Side-chain replacements in a nanobody modelled against an ArsR family regulator

A cysteine, set in a helix directly after a lysine, is the most distinctive residue of the site studied here. The target was an ArsR family transcriptional regulator from the FCB group, possibly a single domain of it, and the binder was a nanobody. All structures and binding effects were predicted from computer models, not measured.

Target sequence: MNNSIIEEYKLHANLMKALSHTTRLFIVNELAITPRCVNDLTKMVDVDISTMSKHLSILKNADIVCGKKQGNKIYYELKMKCVLDFFNCANKIIKTK

Starting nanobody sequence: EVQLVESGGGLVQPGGSLRLSCAASGRTISSYRMGWYRQAPGKGRELVAGILQYNDYTGYADSVKGRFTISRDNAKNTLYLQMNSLRPEDTAVYYCAFYDFDPNRGSGSDYEYWGQGTLVTVSS

A model of the two together, with the target as the first chain:
């Protein structure tokens, strides 16, 4: 494999790692509907604020979500909306029985 | 050709209920993220409720949570908004919309399709 192909696959692998957690998939689904701050998301999931902040950082570093400061809070929103199209495709295959 | 047609709006007293419908044609709605939005006089358009295509996950604006319910009937290709415990501040034109991403349209731009809207008036 040449170096540019390896670097591209590393980028895609990191994206998949960021999505490979049930809590982070929940966050993606909620942020696809409306922006939320850390406190909002913590109320929806039974984890503490530091754990939620870590999940959001993982998603942000993978460019899946972005943060926007609004007053003294950071509101997150889904940046990579096409992730949902991937799961739509996957579900058509996996859930067909 | 995509068409979204909202219906079910009207005049209702505070505390009353309405059910909005959005009949879609030209697309199978189960393949798309969909939502209800509203626009009150002199205000911007705001999200009311959304439903995701692949798992029917629903989300709501804080102002309507617990009072409004979004659902869809894939067999009828129709999106619904059940509105209970209506308040004067719910008065608005309500729109249904869906998001259609097409990677073949270049830079990965998002696309939204909107209906004409249906007026809901909650009169005190």
């Amino acid at each position: 494999m040449n170096n540019s192909i390896i670097e591209e696959y590393k980028l895609h692998a990191n994206l998949m790692k960021a999505l490979s957690h049930t809590t982070r998939l929940f966050i993606v689904n909620e942020l696809a509907i409306t922006p939320r701050c850390v406190n909002d998301l913590t109320k929806m999931v039974d984890v503490d604020i530091s754990t939620m902040s870590k999940h959001l950082s993982i998603l942000k570093n993978a460019d899946i979500v972005c943060g926007k400061k609004q007053g003294n809070k950071i509101y997150y929103e889904l940046k990579m909306k096409c992730v949902l199209d991937f799961f739509n495709c996957a579900n058509k295959i996996i859930k067909t029985k | 050709e995509v068409q979204l047609v909202e219906s079910g709006g009207g005049l209702v007293q505070p505390g009353g209920s309405l059910r909005l419908s959005c009949a879609a044609s030209g697309r199978t709605i189960s393949s798309y993220r969909m939502g209800w939005y509203r626009q009150a006089p002199g205000k911007g358009r705001e999200l009311v409720a959304g439903i995701l295509q692949y798992n029917d996950y629903t989300g709501y604006a804080d102002s309507v949570k617990g009072r409004f319910t979004i659902s869809r009937d894939n067999a009828k290709n129709t999106l619904y908004l059940q509105m209970n415990s209506l308040r004067p501040e719910d008065t608005a034109v309500y729109y249904c919309a869906f998001y259609d991403f097409d990677p073949n349209r270049g830079s990965g731009s998002d696309y939204e399709y909107w209906g004409q809207g249906t007026l809901v008036t909650v009169s005190s």

Numbering runs sequentially along each chain rather than by an antibody scheme. Each design altered the best nanobody so far, called the reference, and was compared with it. The starting nanobody, which could not be placed reliably on the target, was the first reference.

With p.Arg33Pro/p.Gly50Arg, in CDR1 and CDR2 respectively, predicted affinity decreased. The pair removed one positive charge and introduced another, but neither design had a dependable binding geometry, so contacts could not explain the difference.

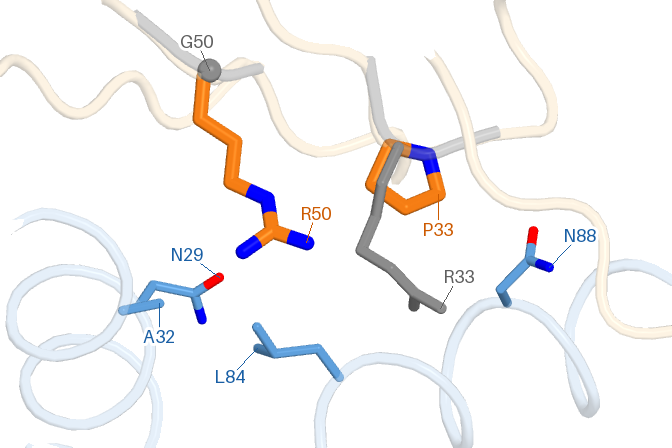
p.Arg33Pro/p.Gly50Arg near target Asn29, Ala32, Leu84 and Asn88, with the old binder laid onto the new pose (old side chains gray, new ones orange, target residues blue). Dashes in these pictures mark polar contacts in a single prediction; the description keeps to bonds found in a majority of the models.

The design p.Arg33Ile/p.Tyr57Trp, also in CDR1 and CDR2, was predicted to bind more weakly. It introduced a branched hydrophobic residue and a larger ring, and its placement remained too uncertain to interpret.

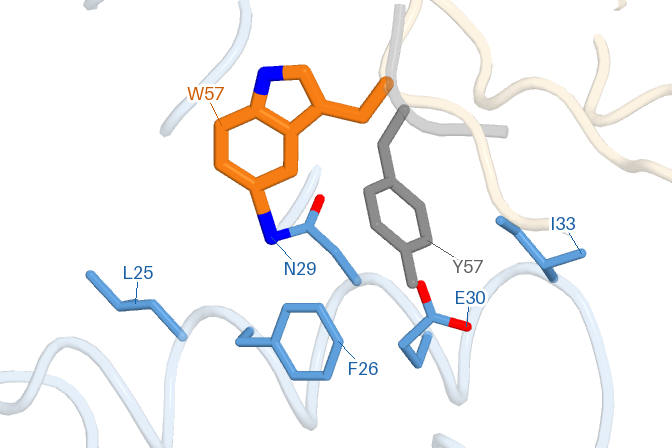
p.Tyr57Trp with target Leu25, Phe26, Asn29, Glu30 and Ile33.

Combining p.Gly50Asn/p.Asp110Thr was expected to reduce affinity. CDR2 gained an amide and CDR3 lost a negative charge, again without a trustworthy model of the complex.

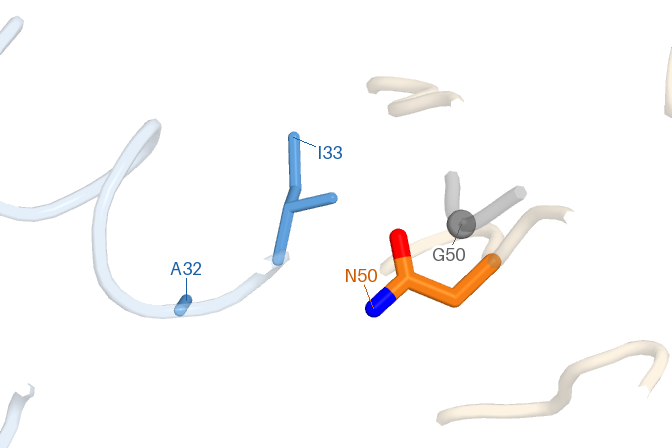
p.Gly50Asn with target Ala32 and Ile33.

After p.Arg33Leu/p.Tyr99Gly, the modelled interface improved, and this design became the reference. The nanobody now had a defined position, with its Leu33 grazing target Ala32 and Ile33 and its Gly99, in CDR3, making no persistent contact. Leucine may suit this nonpolar patch better than arginine, or removing the tyrosine may have made room; the two effects were not separated.

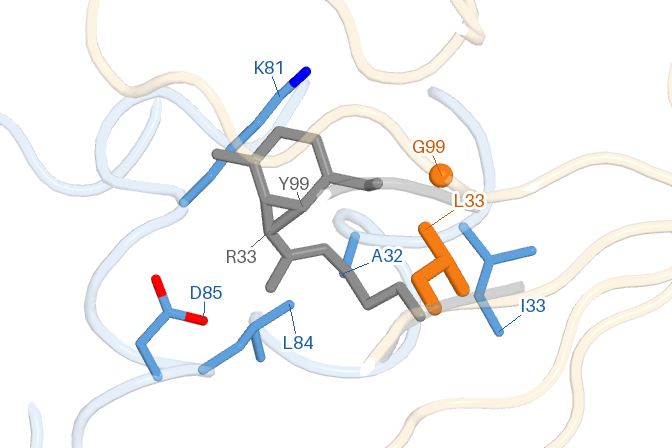
p.Arg33Leu/p.Tyr99Gly with target Ala32, Ile33, Lys81, Leu84 and Asp85.

In CDR2, p.Gln53Trp/p.Gly59Pro left predicted affinity about the same, and was not kept. Gln53 had rested on target Asn88, whereas tryptophan lay against Leu84. Proline pressed on target Ile33, where glycine had only brushed Glu30 and Ile33. Among other changes, binder Asp110 gained a salt bridge to target Lys81, while binder Tyr60 and Asp62 lost their bonds to target Arg36. Gains and losses appeared to cancel.

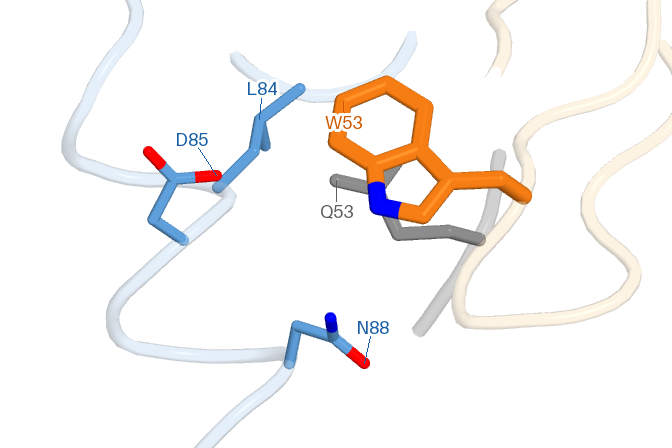
p.Gln53Trp with target Leu84, Asp85 and Asn88.

Predicted affinity was far lower with p.Leu52Phe/p.Arg105Lys, and the nanobody lost its defined position. Leu52, in CDR2, had nestled against target Asn29, Ile33 and Leu84, while Arg105, in CDR3, had scarcely reached Lys81. A rigid ring may have crowded the leucine's space, although the lysine could also have contributed.

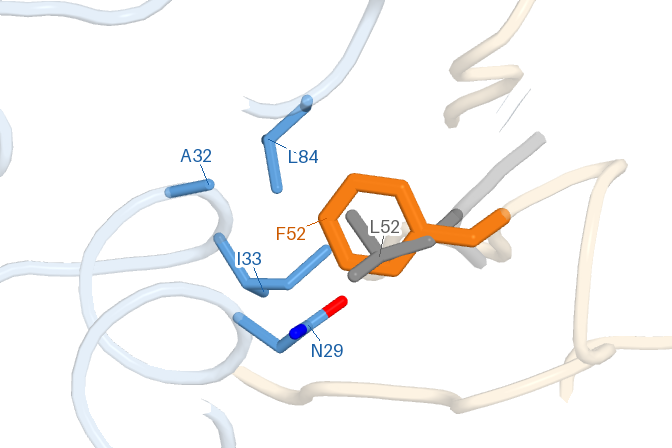
p.Leu52Phe with target Asn29, Ala32, Ile33 and Leu84.

The CDR2 pair p.Leu52Ser/p.Gln53Glu was predicted to bind much more weakly. No reliable arrangement remained to inspect. Serine would offer little of the leucine's hydrophobic surface, and glutamate, replacing the glutamine that lay on target Asn88, could be repelled by nearby target Asp85.

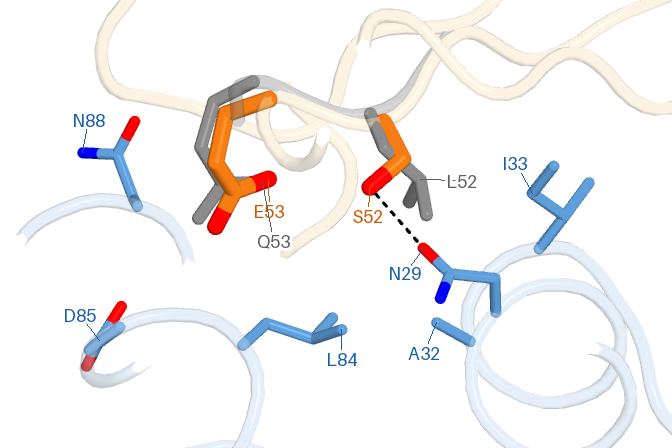
p.Leu52Ser/p.Gln53Glu with target Asn29, Ala32, Ile33, Leu84, Asp85 and Asn88.

With p.Phe101Tyr/p.Gly106Pro, both in CDR3, predicted affinity increased greatly, giving a new reference. Phe101 had leaned on target Leu84; tyrosine instead lay against Lys81, Cys82 and Asp85 and hydrogen-bonded to Asp85. Pro106 gave up the glycine's faint contact with target Lys81 but may have stiffened the loop. Elsewhere, binder Leu52 reached target Ala32, binder Asn55 bonded to target Asn29, and binder Asp110 paired with target Lys81, although the backbone of binder Tyr54 lost its bond to target Asn91. The added hydroxyl plausibly suited this polar surface, but neither replacement was tested alone.

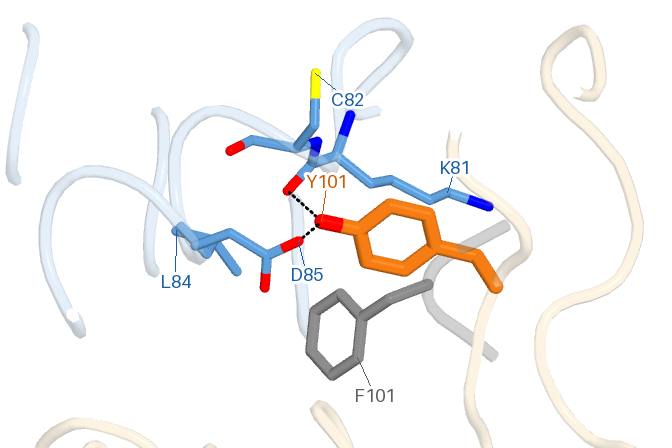
p.Phe101Tyr with target Lys81, Cys82, Leu84 and Asp85.

For p.Gly50Phe/p.Tyr57Ser, in CDR2, the modelled interface deteriorated sharply, and the binder could no longer be placed with confidence. Tyr57 had covered target Phe26, Asn29, Glu30 and Ile33 and hydrogen-bonded to Glu30, a span too wide for serine. Gly50 had just touched target Ile33, so phenylalanine may also have lacked room.

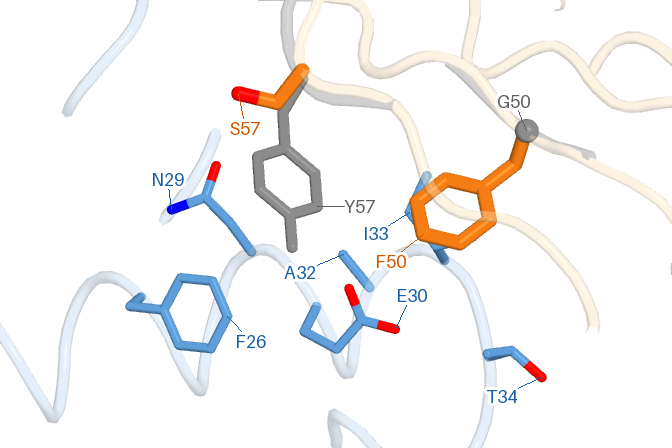
p.Gly50Phe/p.Tyr57Ser, laid onto the earlier design's pose, with target Phe26, Asn29, Glu30, Ala32, Ile33 and Thr34.

Introducing p.Leu33Phe/p.Tyr57Leu was expected to reduce affinity. Phenylalanine met target Ile33 as the binder's Leu33 had. Leu57 kept target Asn29 and Ile33 but lost Phe26 and Glu30, having neither a ring nor a hydrogen-bonding group. The bonds from binder Tyr60 and Asp62 to target Arg36 also disappeared, which probably outweighed Asp62 moving away from the like-charged target Asp40.

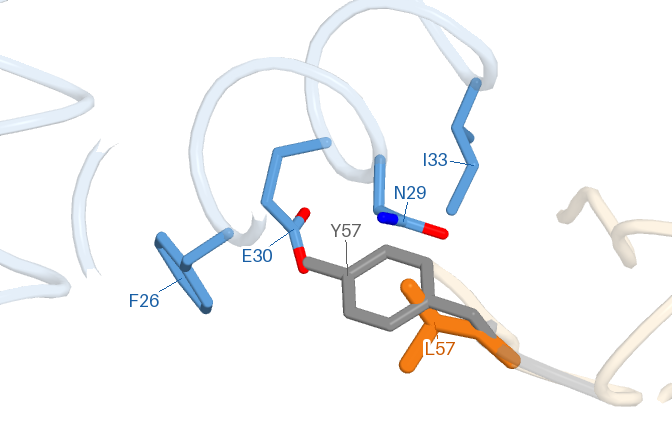
p.Tyr57Leu with target Phe26, Asn29, Glu30 and Ile33.

The single CDR3 replacement p.Asp110Asn made predicted affinity much lower. Aspartate had lain against target Lys81 and formed a salt bridge with it. Asparagine hydrogen-bonded to that lysine and to the backbone of target Ala32, and binder Tyr54 regained its bond to target Asn91, but binder Tyr101 lost its bond to target Asp85. Because the two side chains are nearly the same size, the charge was probably what mattered.

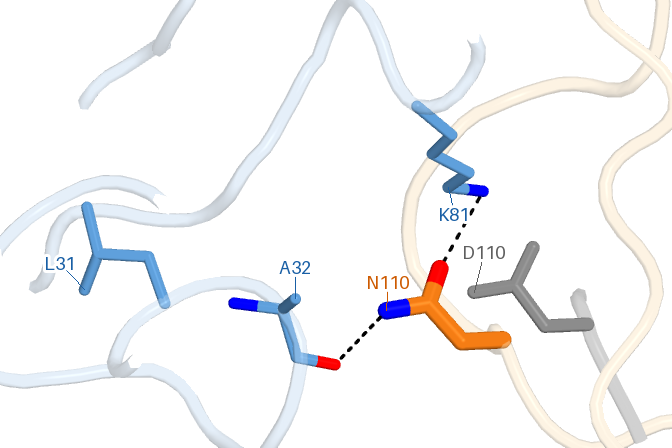
p.Asp110Asn with target Leu31, Ala32 and Lys81.

Also in CDR3, p.Pro103Arg was expected to enhance affinity, and it was adopted as the reference. Proline had made no lasting contact, whereas the long, positive arginine formed a salt bridge with target Asp85. This apparently outweighed the loss of the bridge between binder Asp62 and target Arg36.

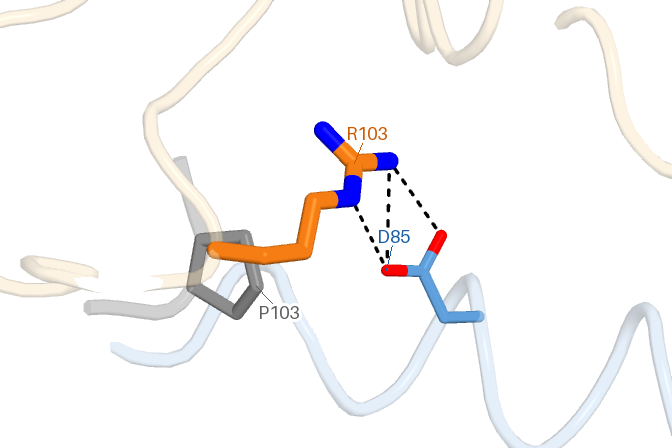
p.Pro103Arg with target Asp85.

Predicted affinity decreased with p.Tyr57His. Histidine retained target Phe26, Asn29 and Glu30, including the hydrogen bond, but the smaller ring no longer met Ile33. Binder Tyr32 also parted from target Lys81, and binder Tyr101 from target Cys82, suggesting that the effect spread beyond CDR2.

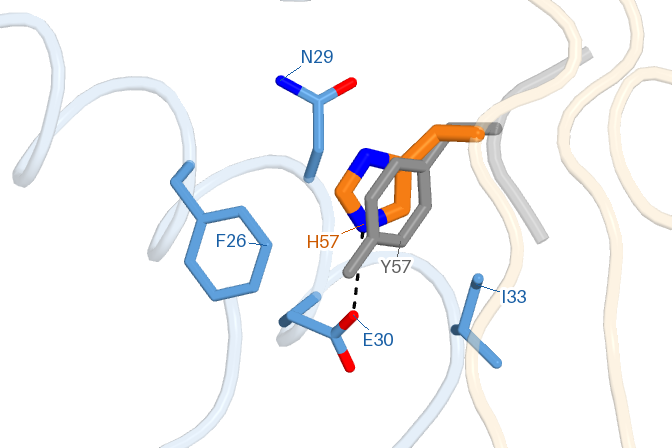
p.Tyr57His with target Phe26, Asn29, Glu30 and Ile33.

For p.Tyr57His/p.Ser109Pro, predicted affinity was essentially unchanged, and the reference stayed. Histidine again bonded to target Glu30 and missed Ile33, but the more distant losses did not recur. Neither serine nor proline at CDR3 position 109 held a steady target contact, so the proline may have compensated indirectly, by restraining the loop.

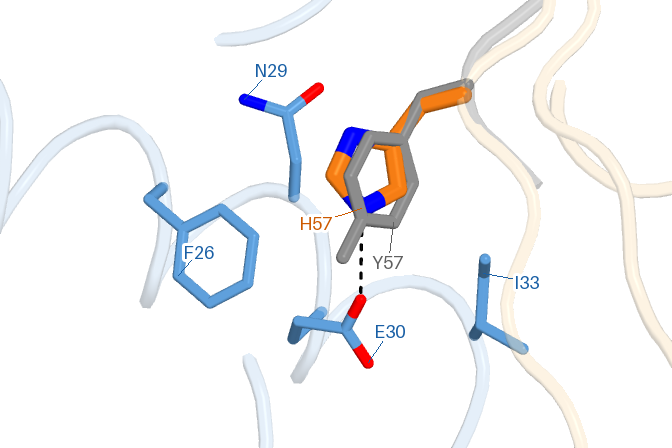
p.Tyr57His, from the design also carrying p.Ser109Pro, with target Phe26, Asn29, Glu30 and Ile33.

The design p.Leu52Ile/p.Tyr101Gly was predicted to bind far more weakly. Isoleucine kept target Asn29 and Ile33 but lost Ala32. Glycine only skimmed target Lys81, where tyrosine had lain against Lys81 and Cys82 and hydrogen-bonded to Asp85 and the Cys82 backbone. Binder Arg103 lost its salt bridge, and binder Tyr54 left target Leu84. Binder Tyr32 moved from target Lys81 to Asp85 and Asn88, and binder Leu47 met target Ile33, apparently too little to make up for the missing ring.

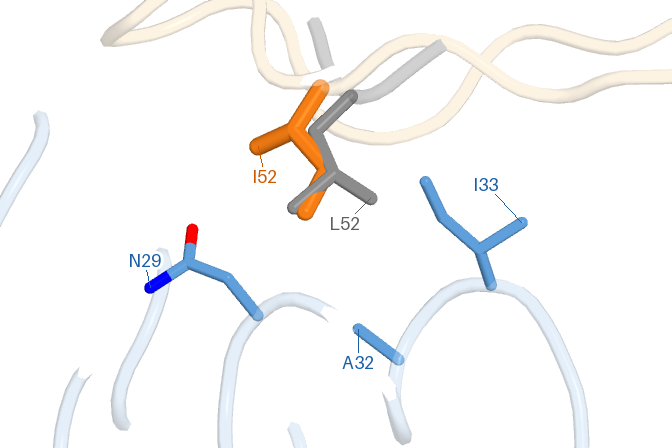
p.Leu52Ile with target Asn29, Ala32 and Ile33.

Under p.Tyr57His/p.Gly99Ile, the modelled interface deteriorated greatly. Histidine kept its hydrogen bond to target Glu30 but lay only against Phe26 and Asn29. Isoleucine, like glycine, made no consistent target contact. However, binder Tyr32 and Asp110 no longer pressed on target Lys81, and binder Tyr101 settled against target Asp85, losing its bond to the Cys82 backbone. As the decline exceeded that with histidine alone, bulk at position 99 may have disturbed CDR3.

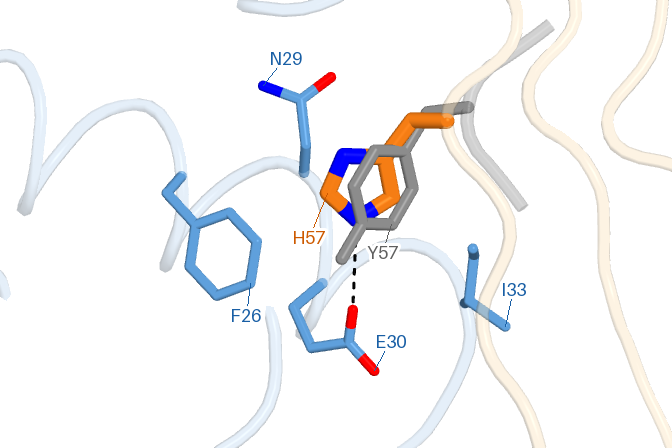
p.Tyr57His, from the design also carrying p.Gly99Ile, with target Phe26, Asn29, Glu30 and Ile33.

Predicted affinity was much lower for p.Tyr57His/p.Tyr111Thr. Histidine once more missed target Ile33. Neither residue at CDR3 position 111 engaged the target steadily, yet the nanobody shifted. Its Tyr32, Leu52 and Asn55 lost target Lys81, Ala32 and Asn29 respectively, while its Leu33, Gln53 and Tyr54 gained target Ala32, Asn88 and Asn91. Tyr111 may therefore have supported the binder's own shape.

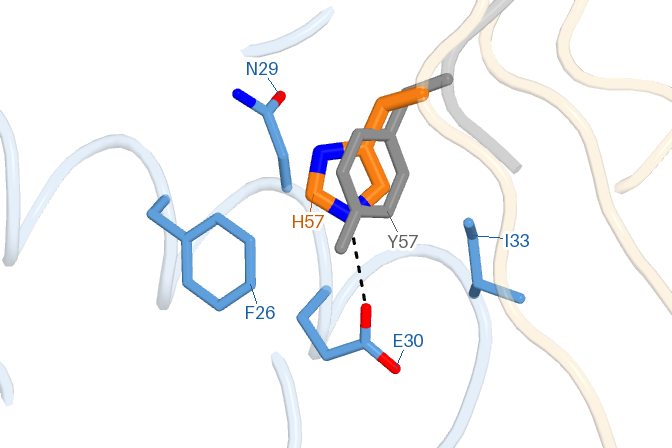
p.Tyr57His, from the design also carrying p.Tyr111Thr, with target Phe26, Asn29, Glu30 and Ile33.

With p.Arg105Thr, predicted affinity hardly changed, and the replacement was not retained. Neither side chain at this CDR3 position had a stable target contact, so the charge seemed dispensable. Binder Tyr54 came to rest on target Asn29 without evident benefit.

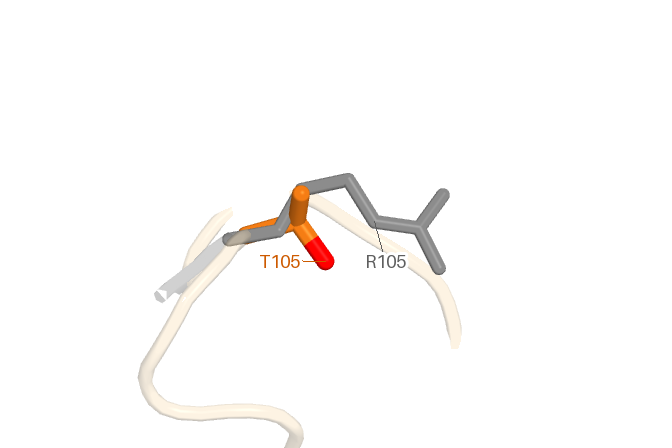
p.Arg105Thr, with no target residue close enough to be drawn.

The best design overall carried p.Arg33Leu/p.Tyr99Gly/p.Phe101Tyr/p.Pro103Arg/p.Gly106Pro. It was predicted to bind far more tightly than the starting nanobody, and its interface was modelled with confidence.

Final nanobody sequence: EVQLVESGGGLVQPGGSLRLSCAASGRTISSYLMGWYRQAPGKGRELVAGILQYNDYTGYADSVKGRFTISRDNAKNTLYLQMNSLRPEDTAVYYCAFGDYDRNRPSGSDYEYWGQGTLVTVSS

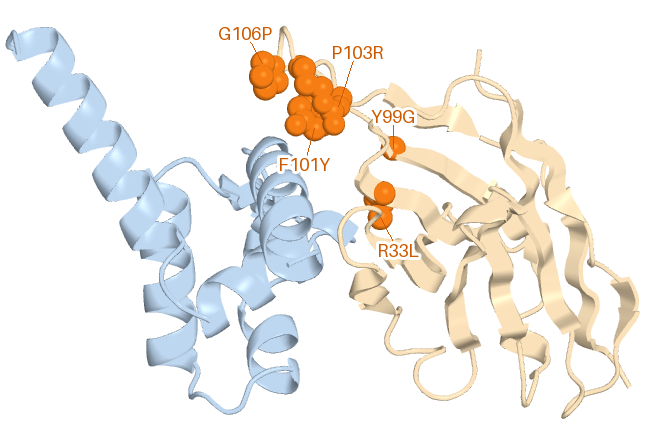
The whole final complex, with the target pale blue, the binder pale orange and the side chains that differ from the start as orange spheres.

On the target helix running from Phe26 to Ile33, the predictions favored hydrophobic cover combined with hydrogen bonding. Binder Leu33 and Leu52 gathered around target Ile33, and binder Tyr57 spanned the patch while bonding to target Glu30. Binder Tyr54 and Asn55 bonded to target Asn29, with Tyr54 also lying across target Leu84, Phe87 and Asn88. At the edge, framework Leu47 met target Thr34, and the backbone of framework Tyr60 bonded to target Arg36.

Around target Cys82, the predictions favored a tyrosine at binder position 101 and complementary charges on either side: an acid at 110 for target Lys81, which binder Tyr32 also touched, and an arginine at 103 for target Asp85. They argued most directly against neutralizing Asp110 or shrinking Tyr57 without compensation. Evidence from paired replacements also disfavored exchanging Leu52, removing the ring at 101 or 111, and adding bulk at 50 or 99, even though positions 99 and 111 made no steady contact with the target.